The starting design is a helical minibinder of 76 residues that rests its second and third helices against its target, an SRPBCC family protein from Actinomycetes.

Target sequence: MKNRSRSGGAAEVSLGQQTASRTEGTAVPRSFASAVIDAPPSVVWDFVKNFNGTPLYLDLVAESVITDGQSVDLLGCERVITLTDGRVVKETLVARDDIARSLTYHLTEGPFPFSNYYSTMRVTLISDTGGSFVDWSSVYDCDAVDAEANDHLLADQIYGAGLSQIKSRFVPTRTHA

Starting binder sequence: SVEQFKSLLRQLKKYFKENGLDEDKMVKKLIKNLEKYLAEEEPSQLKMRQHVELILMLVTDPDFKEKIKRELAAIN

Backbone model:
């Protein structure tokens, strides 16, 4: 019985351990969640690519509006999100690639103890089933004391919870007789 | 006008009910939001238009989706 001997990581870990102590900088926190969704990538992508669509799958989001009547597809367009607690988040669409099925957005204003936040959603074909692998990730800066709470908020309460809601859209709720 | 959006709301609610989706969590949330926007003292066409576009993401019938898109585009 072999444990996680998927080997390649050992060499990368060794390289990642080089001391960068010459410049004591803040760590660059990253948050990540993923899910398998039993639907073709084109169908899933059509659902997630709408930059104004967070109310569909995030319980934390009360409403979202693209400012100035801009298209949800326009690079640089701004979404203004009102959370259920009344707090406001503003983000801009930085990149979208309909061939790679990815989009990236940047937080410009929000009530969070992190900054320089960029986040990407991506939909990838699972070739042996025809289904989709969806990942949602971010990079940002924060004080070390906030890192664990920020990761829990982002990876678990936003990305993981959101992906679970998206997944439930594509899974029929039938009792098999 | 507000009346045009009220017409869209009635059609959307009928569609979801006829398709057994009127109790779906996402459908209920978005329909409730459109009702809220229509009831505001000064309704925002921007919010209502964009919100109908979000509701259409839950519509799977392509003929009905296209019908609503055409009606939405005809609203000044």
């Amino acid at each position: 019985m072999k444990n996680r001997s998927r080997s390649g990581g050992a060499a990368e870990v060794s390289l990642g351990q080089q001391t960068a102590s010459r410049t004591e900088g803040t760590a660059v926190p990253r948050s990540f969640a993923s899910a398998v969704i039993d639907a073709p990538p084109s169908v899933v992508w059509d659902f997630v690519k709408n930059f104004n669509g967070t109310p569909l799958y995030l319980d934390l989001v009360a409403e979202s509006v693209i400012t100035d009547g801009q298209s949800v597809d326009l690079l640089g367009c701004e979404r203004v999100i009102t959370l259920t607690d009344g707090r406001v988040v503003k983000e801009t669409l930085v990149a979208r690639d309909d061939i790679a099925r990815s989009l990236t957005y940047h937080l410009t204003e929000g009530p969070f103890p992190f900054s320089n936040y960029y986040s990407t959603m991506r939909v990838t074909l699972i070739s042996d089933t025809g289904g989709s692998f969806v990942d949602w990730s971010s990079v940002y800066d924060c004080d070390a004391v906030d890192a664990e709470a920020n990761d829990h908020l982002l990876a678990d309460q936003i990305y993981g919870a959101g992906l679970s809601q998206i997944k439930s859209r594509f899974v029929p709720t039938r009792t098999h007789a | 006008s507000v009346e045009q959006f009220k017409s869209l709301l009635r059609q959307l609610k009928k569609y979801f009910k006829e398709n057994g989706l009127d109790e779906d969590k996402m459908v209920k949330k978005l329909i409730k939001n459109l009702e809220k926007y229509l009831a505001e003292e000064e309704p925002s066409q921007l919010k209502m238009r964009q919100h109908v576009e979000l509701i259409l993401m839950l519509v799977t019938d392509p003929d009905f989706k296209e019908k609503i898109k055409r009606e939405l585009a005809a609203i000044n």

From helix 2, binder Met26 and Leu30 meet target Leu56, while Lys29 and Asn33 hydrogen-bond to the target backbone. Along helix 3, binder Leu46, Lys47 and Gln50 lie against the target strand carrying Val65 and Ile66, and binder Met57 and Leu58 also reach target Leu56. Salt bridges involve target Asp59, Glu63 and Arg169.

All structures and binding effects here are computed, not measured. Each mutation is made on the parent sequence, meaning the best design so far, and is carried forward only where stated.

## Trial 1: Lys29Val

Lys29Val is predicted to make the binder far less potent at binding than the parent sequence. The lysine reaches from helix 2 to hydrogen-bond with the backbone of target Pro55, Leu58 and Val61. Valine, short and unable to donate side-chain hydrogen bonds, makes no lasting contact, which probably explains the loss.

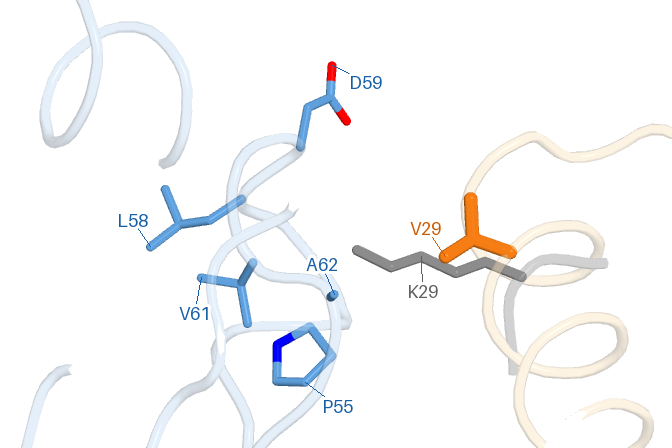
Lys29Val, with the old side chain in gray, the new one in orange, and target residues including Pro55, Leu58 and Val61 in blue. Throughout, dashed lines are the polar contacts of just the one model drawn; the description keeps to bonds found in a majority of the models.

## Trial 2: Met57Gln

Predicted binding after Met57Gln remains comparable. On helix 3, methionine lies against target Phe47, Asn50 and Leu56. Glutamine gives up Phe47 but hydrogen-bonds to target Asn50 and the Asp46 backbone, so polar contacts may offset the lost packing.

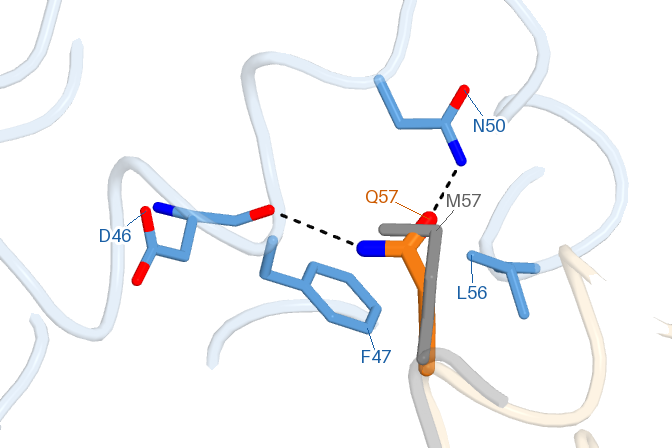
Met57Gln beside target Asp46, Phe47, Asn50 and Leu56.

## Trial 3: Leu30Glu

After Leu30Glu, the binder is expected to hold the target more loosely than the parent sequence does. Glutamate still meets target Leu56, but binder Lys29 stops resting against target Pro55, and binder Asn33 loses its hydrogen bond to the target Ala62 backbone. A charge beside this nonpolar patch may unsettle helix 2.

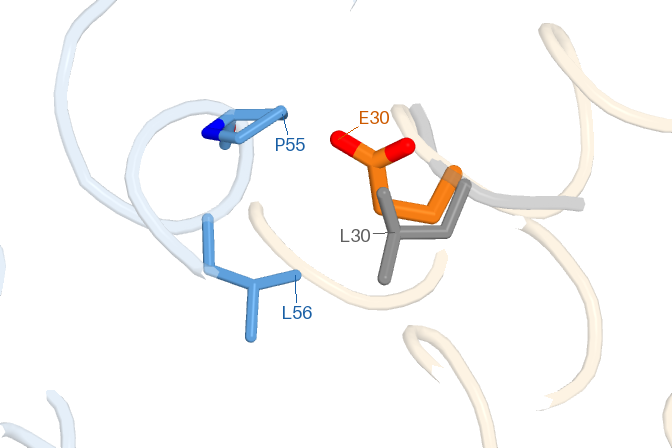
Leu30Glu beside target Pro55 and Leu56.

## Trial 4: Leu58Phe

The computed affinity with Leu58Phe trails that of the parent sequence. Both side chains reach from helix 3 to target Leu56 and Arg169, so the contacts do not explain the drop. The rigid ring may simply fit less comfortably.

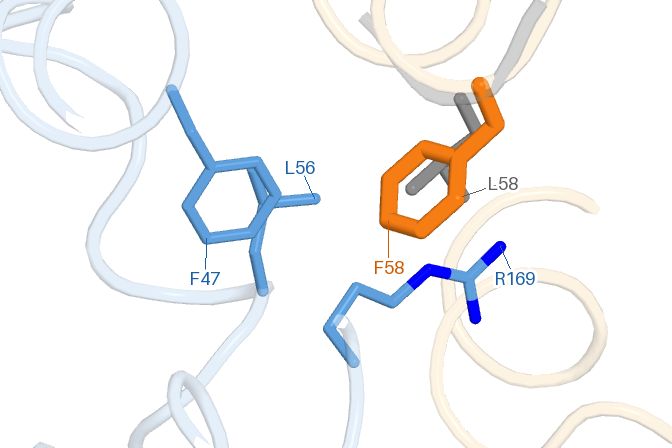
Leu58Phe beside target Phe47, Leu56 and Arg169.

## Trial 5: Thr60Asp

Thr60Asp is predicted to render the binder more potent at binding. Neither residue in this binder loop engages the target consistently, so no direct contact accounts for the gain. Longer-range attraction to target Arg169 is one possibility. Asp60 joins the parent sequence.

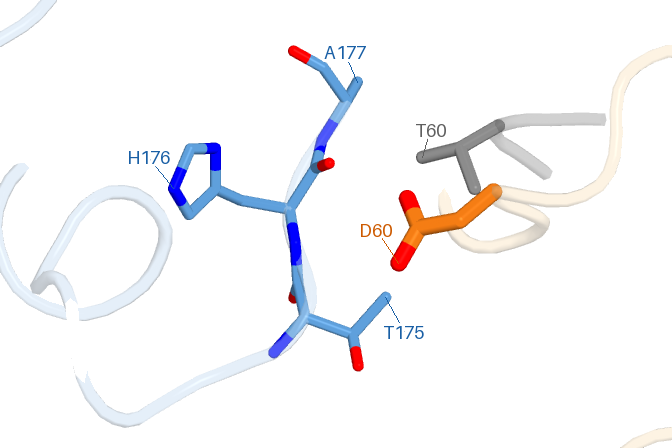
Thr60Asp with target Thr175, His176 and Ala177.

## Trial 6: Leu54His

Modelled binding after Leu54His deteriorates sharply. This helix 3 leucine sits against target Asn52. Histidine adds hydrogen bonds to that residue and reaches target Pro55 and Leu56, while binder Tyr37 loses its packing with target Glu63. Burying a polar ring may cost more in lost hydration and fit than the new bonds repay.

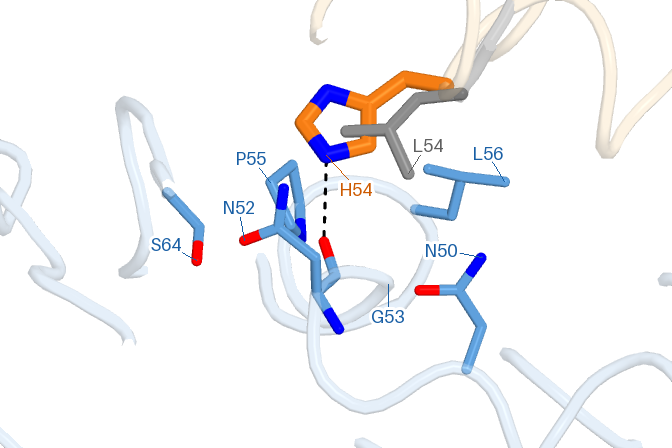
Leu54His beside target Asn52, Gly53, Pro55 and Leu56.

## Trial 7: Leu58Phe

With Leu58Phe, now alongside Asp60, the binder is predicted to grip more loosely. Leucine here contacts only target Leu56, and phenylalanine adds target Arg169. Binder Met26 gains contacts too, but binder Tyr37 loses its hydrogen bond to target Glu63, suggesting that the ring shifts how the binder sits.

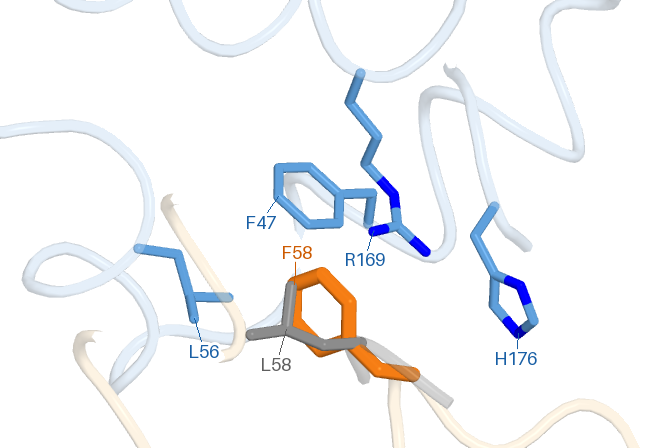
Leu58Phe with target Phe47, Leu56, Arg169 and His176.

## Trial 8: Leu30Ser

The predicted affinity conferred by Leu30Ser exceeds that of the parent sequence. Serine only grazes target Leu56, where leucine rests against it, yet binder Met26 gains target Phe47 and Arg169. A small, neutral residue may let helix 2 settle in a way that leucine and glutamate do not. Ser30 is carried forward.

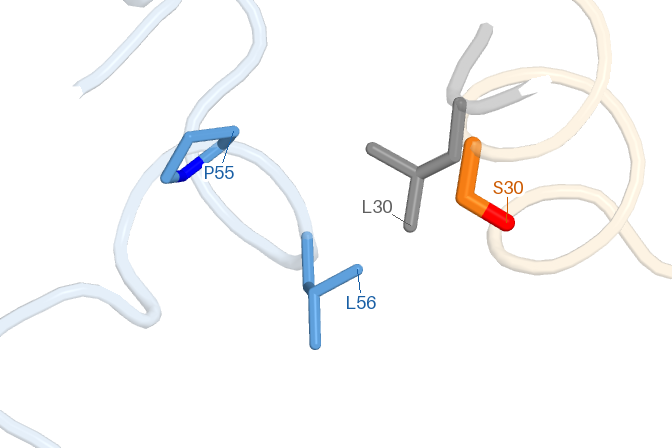
Leu30Ser beside target Pro55 and Leu56.

## Trial 9: Lys67Arg

Lys67Arg is expected to leave the binder about equally potent. This helix 4 position keeps its positive charge and stays clear of the target. Binder Glu40 comes near the like-charged target Glu63, at no apparent net cost.

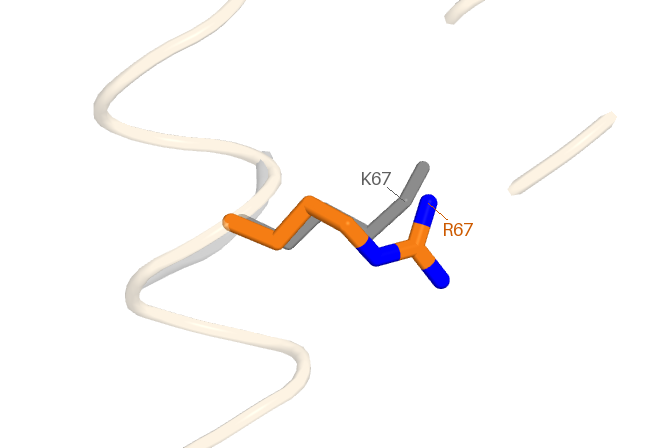
Lys67Arg, with no target residue close enough to draw.

## Trial 10: Met57Gln

Computed binding after Met57Gln, now with Ser30 and Asp60 present, stays comparable. Glutamine trades methionine's packing against target Phe47 and Leu56 for hydrogen bonds to target Asn50 and the backbone of Asp46 and Phe47. The exchange again appears even.

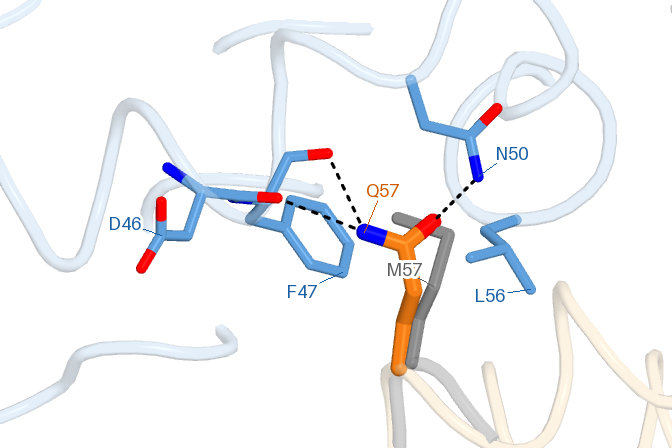
Met57Gln with target Asp46, Phe47, Asn50 and Leu56.

## Trial 11: Leu58Tyr

After Leu58Tyr, the modelled hold on the target is far looser. Tyrosine keeps leucine's contact with target Leu56, hydrogen-bonds to its backbone and reaches target Arg169. However, binder Met26 loses target Phe47, Leu56 and Arg169. The bulky ring seems to gain its contacts at that methionine's expense.

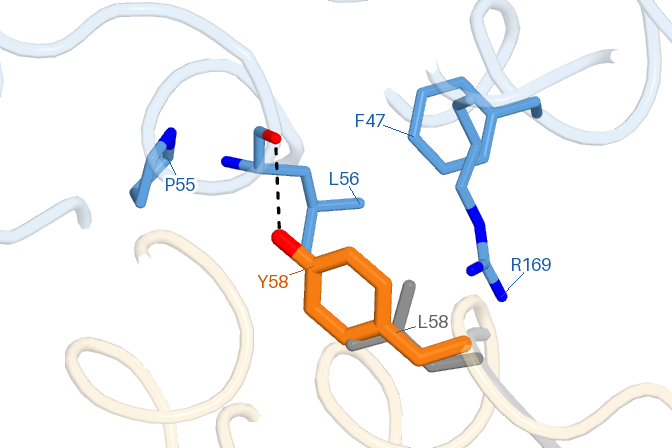
Leu58Tyr beside target Phe47, Pro55, Leu56 and Arg169.

## Trial 12: His51Thr

With His51Thr, predicted affinity surpasses that of the parent sequence. Neither side chain keeps in touch with the target, so the contacts leave this unexplained. An indirect effect on the seating of helix 3 is possible. Thr51 enters the parent sequence.

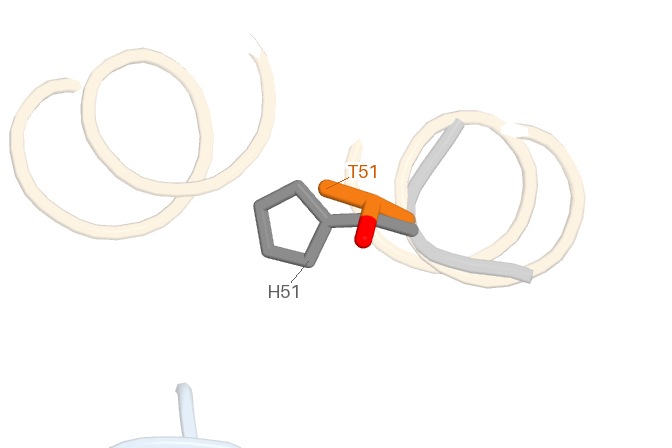
His51Thr, with no target residue near enough to show.

## Trial 13: Met57Gln

Met57Gln, tried with Thr51 in place, is predicted to leave binding potency about unchanged. Glutamine retains methionine's contacts with target Phe47 and Asn50, loses Leu56 and hydrogen-bonds to Asn50, while its backbone bonds to target Arg169. This partly polar surface appears to accept either flexible side chain.

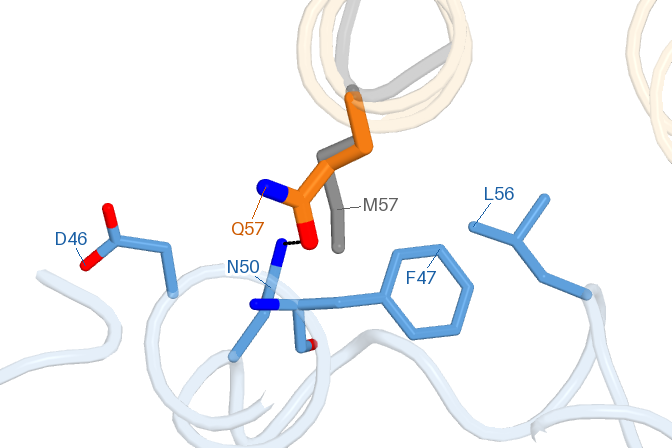
Met57Gln near target Asp46, Phe47, Asn50 and Leu56.

## Trial 14: Leu58Phe

Predicted binding worsens after Leu58Phe in this parent sequence. The ring extends beyond target Leu56 to Phe47 and Arg169, but binder Met57 loses target Leu56, and binder Asp60 loses the salt bridge it now makes with target Arg169. Crowding of neighbours is a plausible cause.

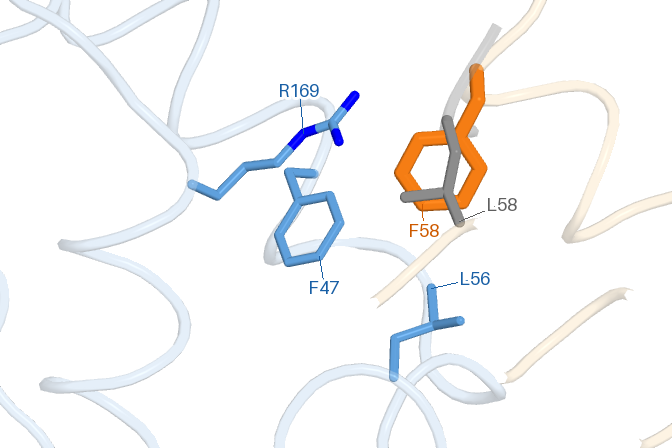
Leu58Phe near target Phe47, Leu56 and Arg169.

## Trial 15: Gln50Met

After Gln50Met, the binder is expected to hold on much more loosely. From helix 3, glutamine hydrogen-bonds to target Asn52 and the Ile66 backbone. Methionine lies against target Val65 and Ile66 but makes neither bond, and binder Leu54 loses target Asn52. The amide, which can both donate and accept hydrogen bonds, probably anchors this stretch.

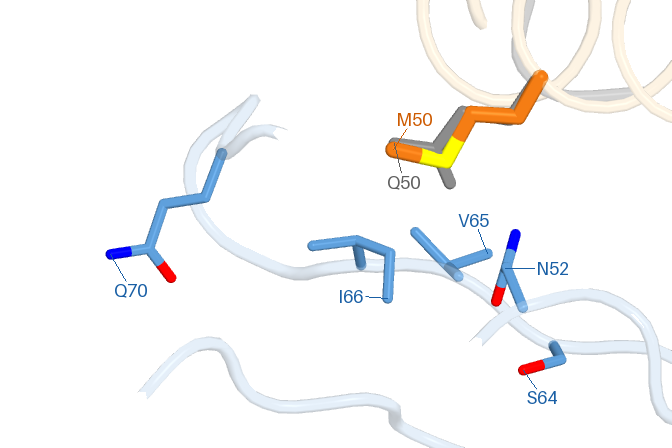
Gln50Met beside target Asn52, Val65 and Ile66.

## Trial 16: Asp60Glu

The computed affinity with Asp60Glu roughly equals that of the parent sequence. Aspartate forms a salt bridge with target Arg169, whereas the longer glutamate only brushes it. Negative charge in this loop may matter more than an exact pairing.

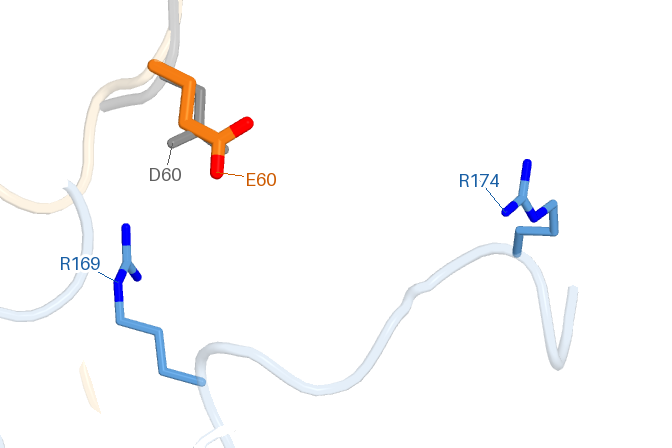
Asp60Glu with target Arg169 and Arg174.

## Trial 17: Leu54Ile

Leu54Ile is predicted to give a binder about as potent as the parent sequence. Isoleucine keeps target Asn52 and exchanges Pro55 for Leu56. Elsewhere, binder Met57 gains target Gly53, and binder Lys47 loses its salt bridge to target Glu63. Unlike histidine, isoleucine preserves the aliphatic character this site seems to prefer.

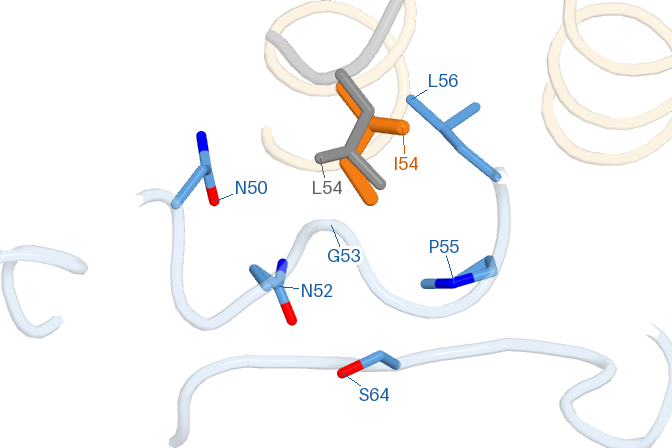
Leu54Ile beside target Asn52, Gly53, Pro55 and Leu56.

## The best design and what the target favors

The best design carries Leu30Ser, His51Thr and Thr60Asp, and is predicted to bind far better than the start, with a confidently modelled interface.

Final binder sequence: SVEQFKSLLRQLKKYFKENGLDEDKMVKKSIKNLEKYLAEEEPSQLKMRQTVELILMLVDDPDFKEKIKRELAAIN

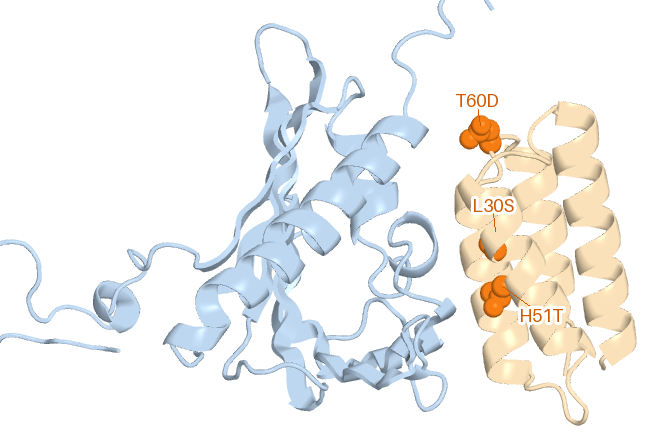
The final complex, with the target in pale blue, the binder in pale orange and the side chains that differ from the start as orange spheres.

The predictions favor two polar anchors on the binder: Lys29, reaching the target backbone at Pro55, Leu58 and Val61, and Gln50, linking target Asn52 and Ile66. Nonpolar replacements fare very poorly at both.

Around target Phe47, Pro55 and Leu56, they favor nonpolar side chains of moderate size: leucine or isoleucine at binder position 54, leucine at 58, and room for Met26. Binder position 57 accepts methionine or glutamine. They also favor a small, neutral serine at 30, threonine at 51, and an acidic residue at 60, near target Arg169. Binder Lys25, Asn33, Lys36, Tyr37, Leu46 and Lys47 complete the interface along target Asp59 to Val65, though no trial tests them directly.

The predictions argue against glutamate at binder position 30, histidine at 54 and aromatic rings at 58. Those rings add contacts yet lower predicted affinity, so a new contact is best weighed against what the rest of the interface gives up.